# Designing a minibinder against a GCN5 family acetyltransferase

The target, a GCN5 family acetyltransferase from Gammaproteobacteria (possibly one domain of it): MLITLTDVTKNNYEAVCDLSVTDEQLSYVAENVYSIVQSKFNPSYQTRAICLNGEPVGFFMWVPDADRRITIWRFMIDQSHQKKNIGRKALALAIDEIGRTDQLEGNSNLL

The starting design, a 73-residue minibinder: MSEDDSPVRVVDEGERVTLIFQRGDRTLPISMERAQFINLIRLALGAPSPKPHEPISDEQWDEDVAAARRLAQ

In silico complex, binder last:
């Protein structure tokens, strides 16, 4: 079982938009289509598909702020895949990617 | 201390939560809405998602914070 982060592309965005959360989660997680549209109008918003063996099963969006704050706006796993191995792995990958991106840009000032 | 022992600090700001990860000599502060923090930790644990509009007890909050620290290792 391989969990990866990939770009949201013209080839996978419909699959990402078809993912859903449980009914209990709908009130606090925006639909992925809305988040993807936000990212098209806000170039600093970073989106990723969370994939299981290459198939989209989740999505997250994060934003580097001008004050070096990083905000996770969305993080979801499709309701049929909400097992602890997938969620835990996806979270670890997201934190690591955000940390690596911050270091690579070299404009982080964490004061 | 070793790199493996760096704790994550959880700052409860009410409607928002900030996780502060120690990465060497730098910190990485990541903010999110309170409900998103709880959802994210429970997804990582494979635990039931929080119900909308249901208050989280202080005990459940402390457990979620402790879990966040374990996942940051």
């Amino acid at each position: 079982m391989l969990i990866t982060l990939t770009d949201v592309t013209k080839n996978n965005y419909e699959a990402v938009c078809d993912l859903s959360v449980t009914d209990e989660q709908l009130s606090y997680v925006a639909e992925n289509v809305y988040s993807i549209v936000q990212s098209k109008f806000n170039p600093s918003y970073q989106t990723r598909a969370i994939c299981l063996n290459g198939e989209p099963v989740g999505f997250f969006m994060w934003v580097p702020d001008a004050d070096r704050r990083i905000t996770i706006w969305r993080f979801m796993i499709d309701q049929s895949h909400q097992k602890k191995n997938i969620g835990r792995k996806a979270l670890a990958l997201a934190i690591d990617e955000i940390g690596r991106t911050d270091q690579l840009e070299g404009n982080s000032n964490l004061l | 201390m070793s790199e493996d022992d760096s704790p994550v600090r959880v700052v409860d700001e009410g409607e928002r939560v900030t996780l502060i990860f120690q990465r060497g000599d730098r910190t990485l502060p990541i903010s999110m809405e309170r409900a998103q923090f709880i959802n994210l930790i429970r997804l990582a644990l494979g635990a039931p998602s929080p119900k909308p509009h249901e208050p989280i007890s202080d005990e459940q909050w402390d457990e979620d914070v402790a879990a966040a620290r374990r996942l940051a290792q």

The site combines a target strand (around I72 to I77), a neighboring helix (around R88 to D102) and a more polar rim near E24 and Q25. Binder strand 3 pairs with the target strand through backbone hydrogen bonds from S31 to target I70 and I72. Binder F21, L28 and I30 lie against target I95, I98 and G99, while L40 and L43 of binder helix 1 cover target F75.

All structures and effects described here are model predictions, untested by experiment. Each round edits the working design, the best one so far, and is compared with it.

## The binder's strands and loops

Round 1 makes R16->P/G46->R, and the predicted effect is negative. Binder R16, in strand 2, only grazes target T71, and loop residue G46 sits at the fringe of target K83 and K84. The variant has no reliable bound structure, so explanations are tentative: proline removes a backbone NH and may disrupt the strand, while arginine brings positive charge toward the lysines. The starting design stays.

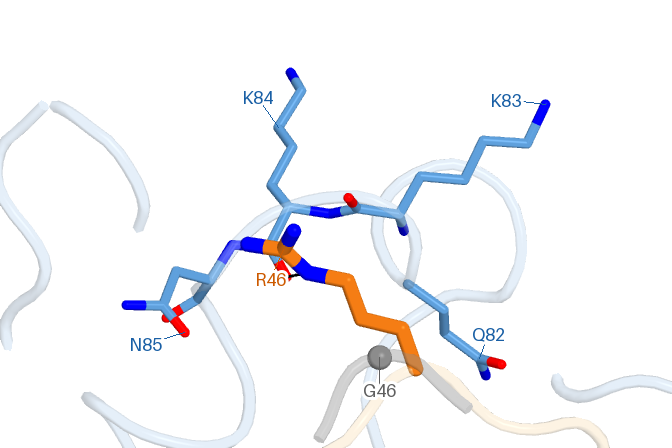
G46->R near target Q82, K83, K84 and N85, with the old side chain in gray, the new one in orange and target residues in blue. Only one of the repeated predictions is pictured each time, with dashes for its possible hydrogen bonds; the description keeps to bonds found in a majority of the models.

Round 2, R16->T/P29->W/L43->Q, is predicted to be harmless but no improvement, and is not kept. Binder T16 makes no lasting contact. In strand 3, W29 rests on target R69 and forms a backbone hydrogen bond with I70, where proline hardly reached. Binder Q43 trades leucine's packing on target F75, I77 and Q82 for contact with Q25 and M76 and hydrogen bonds to the backbone of F75 and I77. These polar contacts may offset the lost hydrophobic ones.

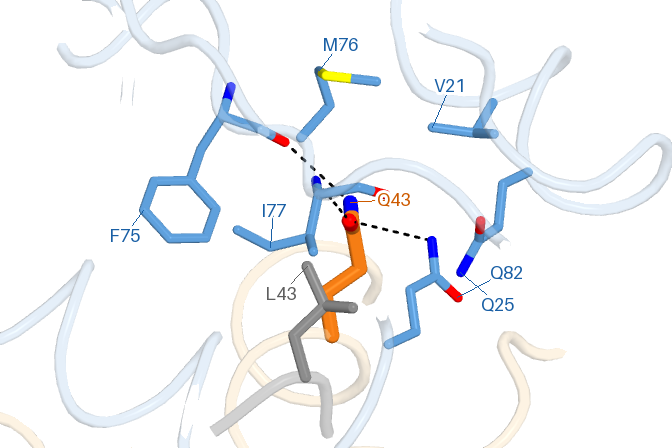
L43->Q among target Q25, F75, M76, I77 and Q82.

With R26->L/P29->L/L71->E, round 3 is expected to give a much weaker binder and is discarded. Binder R26 and P29 have little direct contact beforehand, while L71, in helix 2, lies against target R88. No dependable pose emerges for the variant, and the old contacts do not explain so large a loss.

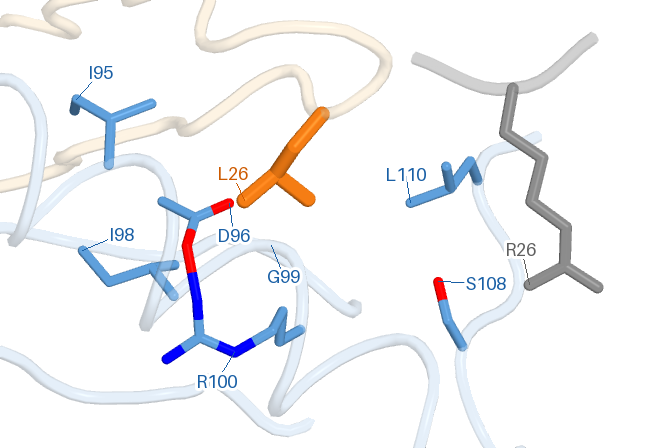
R26->L, overlaid on the earlier design's pose, near target I95, D96, I98, G99 and R100.

Round 4 tests H53->N alone, and the modelled interaction gets stronger. This binder loop position holds no steady target contact with either side chain, so the effect is probably indirect. Elsewhere, binder S31 settles against target R69 and N39 hydrogen bonds to the backbone of target F75, while binder P50 and L71 leave target Y28 and R88. N53 enters the working design.

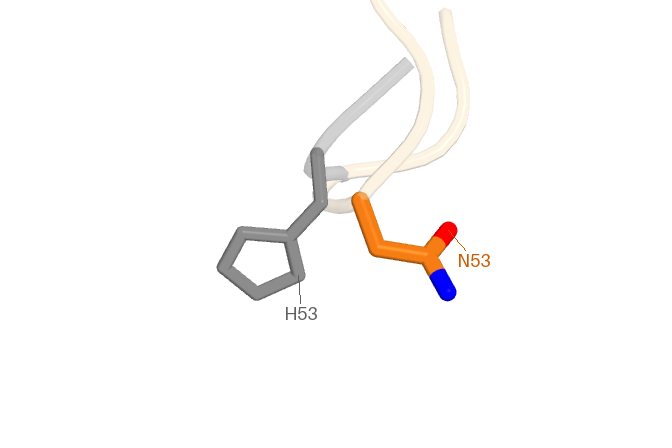
H53->N, with no target residue close enough to be drawn.

## The surface around target I72 and F75

Round 5 combines I30->V/L43->K and is computed to be strongly unfavorable. In the working design, binder I30 packs against target I72, I95 and I98, and L43 against target F75, I77 and Q82. The variant cannot be placed with confidence and is dropped. Valine may leave a gap, and lysine may bury a charge, which is likely costlier than the neutral glutamine of round 2.

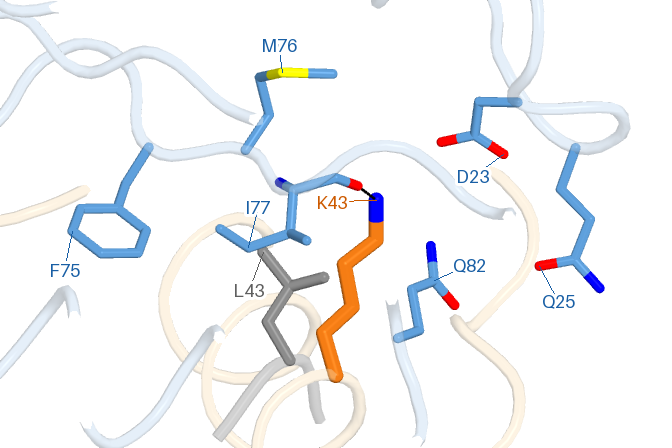
L43->K among target D23, Q25, F75, I77 and Q82.

For round 6, I30->A/P52->S, the predicted effect is strongly negative, so neither edit is retained. Binder A30 reaches only target I70, giving up I72, I95 and I98. In the loop, S52 keeps just a trace of proline's contact with target E24 and S27, and binder E13 loses a salt bridge to target R69. Both variants that shorten I30 fare badly, which suggests its bulk matters, though neither isolates it.

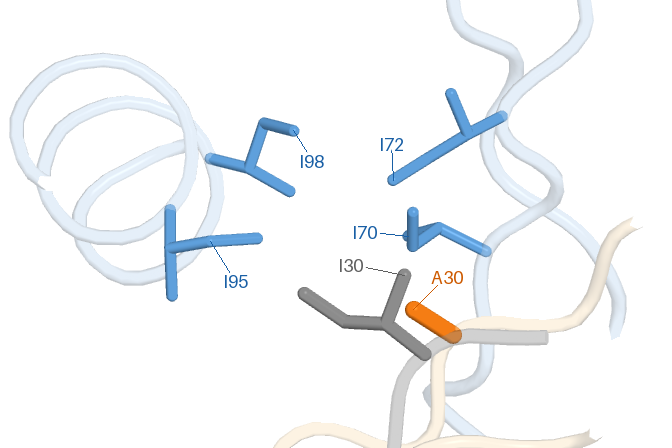
I30->A facing target I70, I72, I95 and I98.

The edits Q36->M/L45->Q in round 7 are predicted to be helpful, and both are carried forward. Both lie in binder helix 1. Q36 hydrogen bonds to the backbone of target W73, whereas M36 packs against target R74 and F75. Methionine's flexible, nonpolar chain plausibly suits the aromatic ring and the aliphatic stem of the arginine. Binder position 45 only skims target K84, before and after.

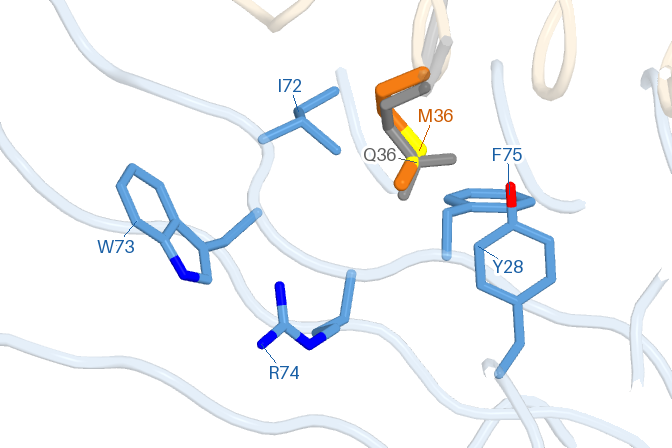
Q36->M beside target I72, W73, R74 and F75.

## The flanks of the site

Round 8 makes A72->L, and the modelled interaction is about unchanged. Near the binder's C-terminus, leucine reaches target L91, where alanine had no steady contact. However, binder R23 and L40 lose their packing on target G99 and I72, and binder N39 switches its hydrogen bond from target F75 to Q25. Gains and losses may cancel, and the working design keeps A72.

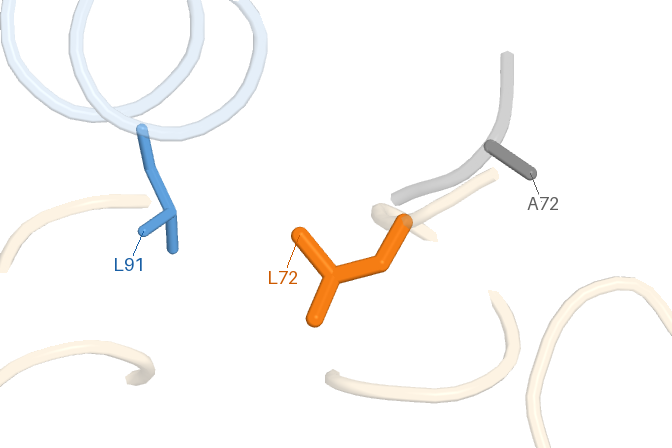
A72->L next to target L91.

In round 9, Q45->L/A47->G is computed to be neutral and is not adopted. Binder L45 loses the faint contact with target K84, and loop residue G47 comes just within reach of target Q82. Restoring leucine at no apparent cost hints that M36 mattered more in round 7, although the glycine edit clouds that comparison.

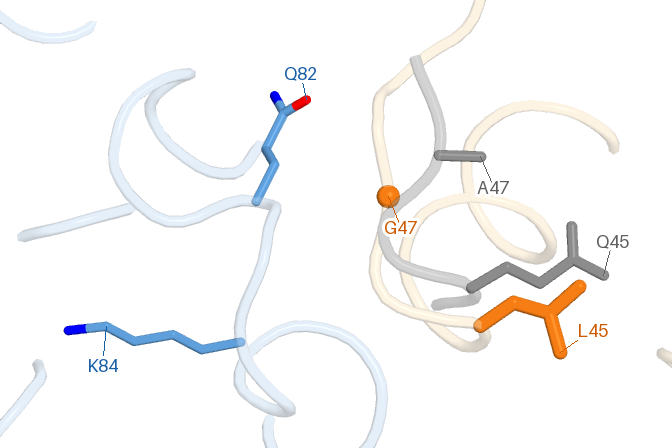
A47->G/Q45->L near target Q82 and K84.

Round 10, R23->N/L28->A/K51->E, is expected to yield a far weaker binder and is set aside. Binder R23, in strand 2, forms a salt bridge with target D96 and lies on G99, and N23 does neither. Binder A28 no longer covers target I98 and G99, merely brushing R68 and I70. In the loop, K51 rests on target E24, so E51 brings like charges together. Any of these changes could contribute to the loss.

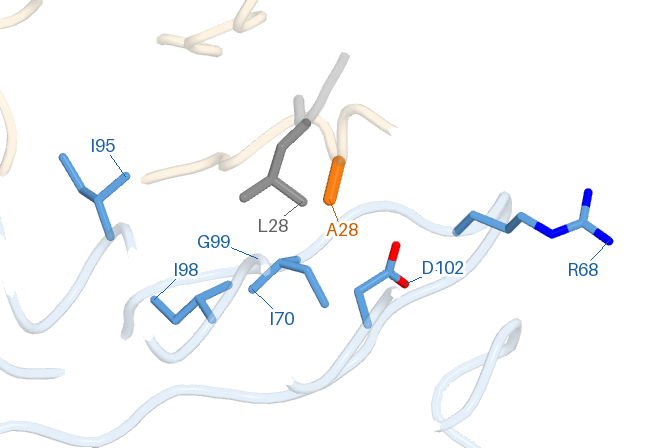
L28->A with target R68, I70, I98, G99 and D102.

## The central interface and its edges

Round 11 introduces M32->R/L43->F, and the modelled interaction gets much weaker. Binder M32, in strand 3, lies at the edge of target I72, and L43 packs on target F75 and Q82. With no trustworthy pose for the variant, we can only infer that arginine may be unwelcome beside a hydrophobic residue, or that a rigid ring may not fit where leucine and glutamine do. The working design is unchanged.

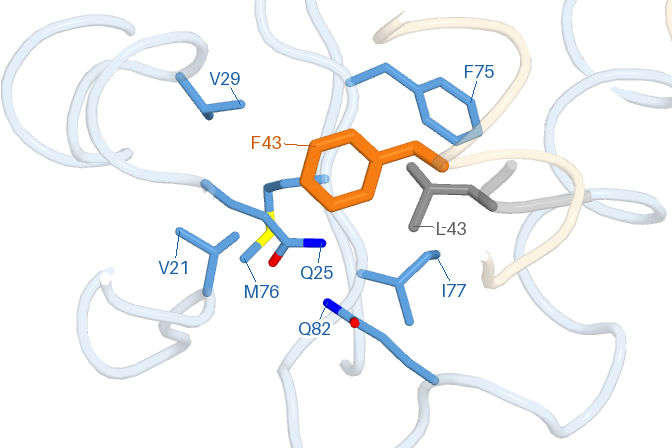
L43->F among target V21, Q25, F75, I77 and Q82.

The round 12 edits, F21->M/Q45->N/P52->S, are predicted to be harmful and are not kept. Binder M21 preserves phenylalanine's contact with target I95, and positions 45 and 52 remain marginal, near target K84 and the rim respectively. Elsewhere, binder L28 leaves target G99, L40 leaves target I72, and N39 again swaps target F75 for Q25. A small shift of the whole interface may be responsible.

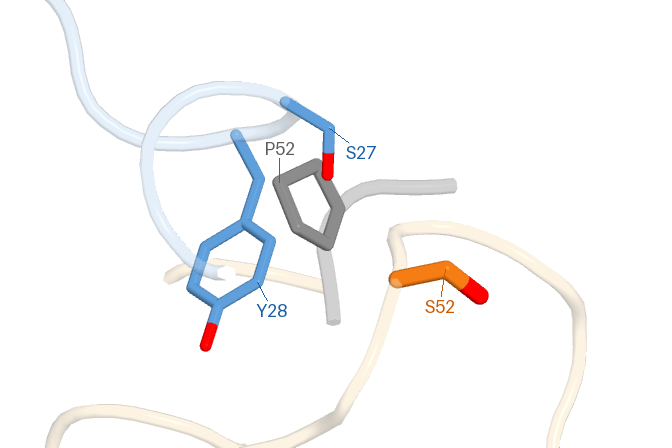
P52->S near target S27 and Y28, with the old binder overlaid on the new pose.

In round 13, F21->P/S31->A/Q45->M is computed to be unfavorable, and the working design stands. Binder P21 scarcely reaches target I95, and proline is poorly suited to a strand. A31 keeps the hydrogen bonds to target I70 and I72, as these use the backbone, and M45 stays at the fringe of target K84. Binder I30 and L40 also lose target I98 and I72, so thinner hydrophobic packing is a plausible cause.

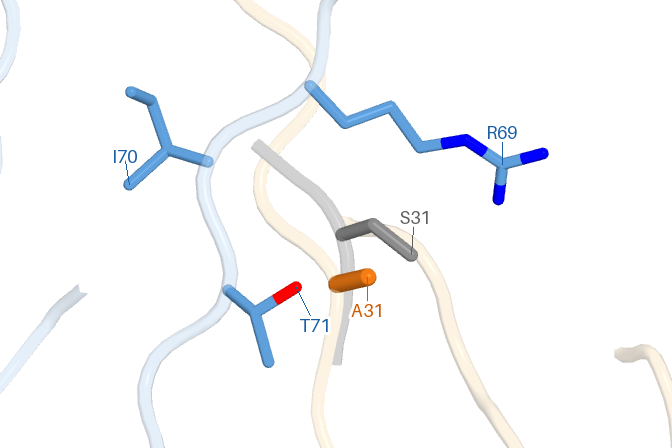
S31->A alongside target R69, I70 and T71.

Round 14, P29->N/L40->A, has a negative predicted effect and is dropped. Binder N29 gains contacts with target R69 and I70, much as W29 did. Binder L40 spans target I72, F75 and L91, but A40 reaches only F75. The underfilled hydrophobic surface seems the likelier culprit, though the edits are not separated.

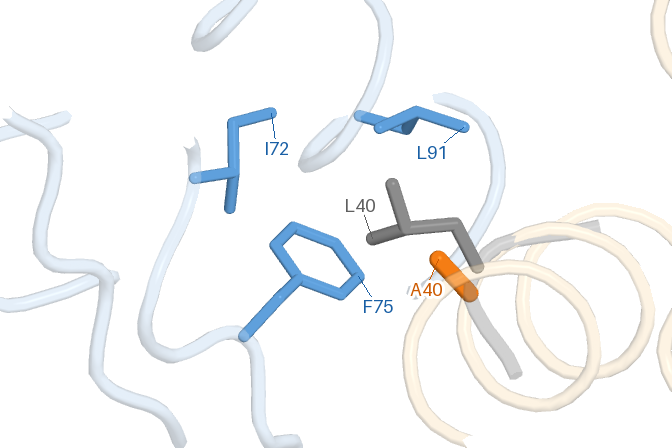
L40->A facing target I72, F75 and L91.

With L40->I/K51->R/I56->V, round 15 is expected to give a stronger binder, which becomes the working design. Binder I40 keeps leucine's contacts with target I72, F75 and L91, using a differently branched chain of the same size. R51 stays positive but only skims target E24 and Q25, where lysine packed on E24. Binder position 56 has no steady contact either way. The contacts do not reveal which edit helps.

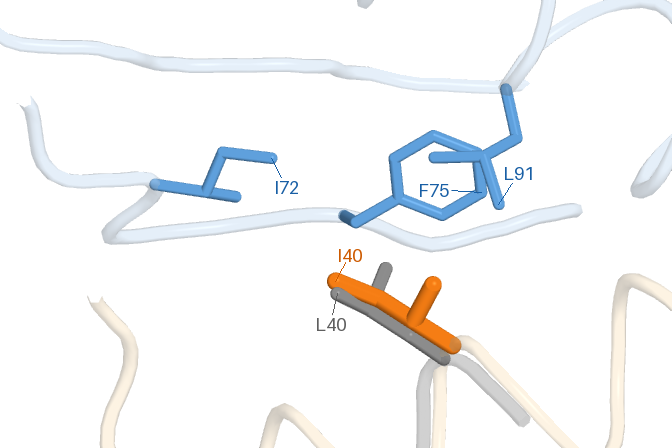
L40->I against target I72, F75 and L91.

Round 16 makes D5->L/A35->L and is predicted to be harmful, so it is not retained. Neither binder position has a steady contact beforehand. L5, in the N-terminal loop, now packs on target R88, L91 and A92, and L35, in helix 1, on target Y28, while binder S31 loses a hydrogen bond to target R69. Added hydrophobic contact does not guarantee a better prediction, perhaps because it disturbs the existing fit.

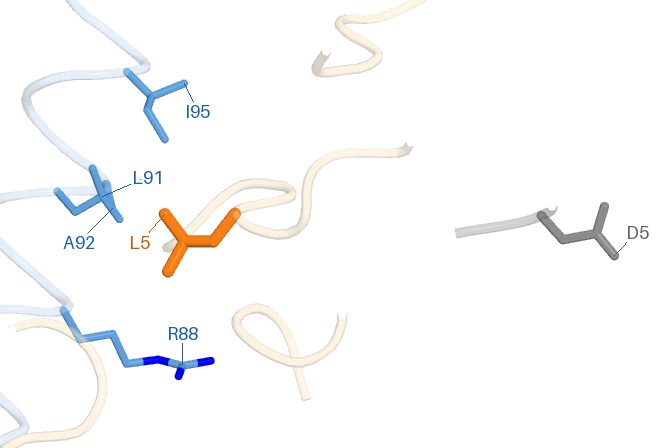
D5->L near target R88, L91, A92 and I95, with the old binder overlaid on the new pose.

## What the target asks of a binder

The best design comes from round 15 and carries Q36->M/L40->I/L45->Q/K51->R/H53->N/I56->V. It is expected to be a much stronger binder than the start, and its interface is modelled with confidence.

Its sequence: MSEDDSPVRVVDEGERVTLIFQRGDRTLPISMERAMFINIIRLAQGAPSPRPNEPVSDEQWDEDVAAARRLAQ

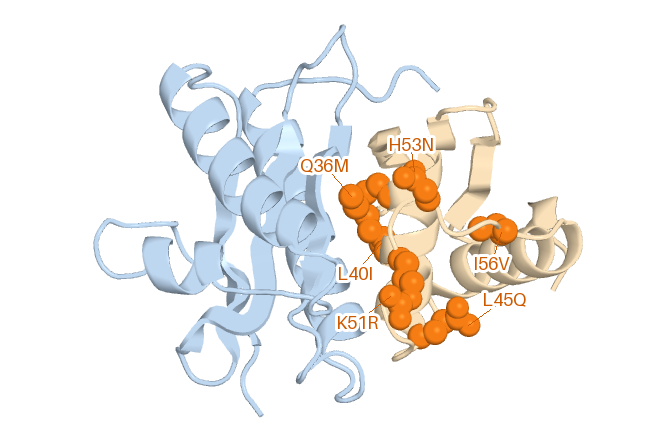
The final complex, with the target in pale blue, the binder in pale orange and side chains that differ from the start as orange spheres.

The predictions favor a binder that pairs its backbone at position 31 with target I70 and I72 and surrounds that pairing with well-fitted hydrophobic side chains. Binder F21, L28 and I30 cover the target helix at I95, I98 and G99. Binder M36, I40 and L43 gather around target F75, with I40 also reaching target I72 and L91, and N39 bonding to the F75 backbone. Position 43 appears to suit a medium-sized, uncharged residue.

At the edges, the favored design matches charges: binder R23 with target D96, R26 with target D102, and E13 with target R69. It also keeps N53, whose predicted benefit seems indirect.

Since most edits come in groups, the cautions are inferences. The predictions argue against shrinking binder positions 28, 30 or 40, adding proline to strand 2, placing lysine or phenylalanine at 43, or putting like charges near target E24 or K83 and K84. Extra leucines at the periphery bring new contacts but no predicted gain.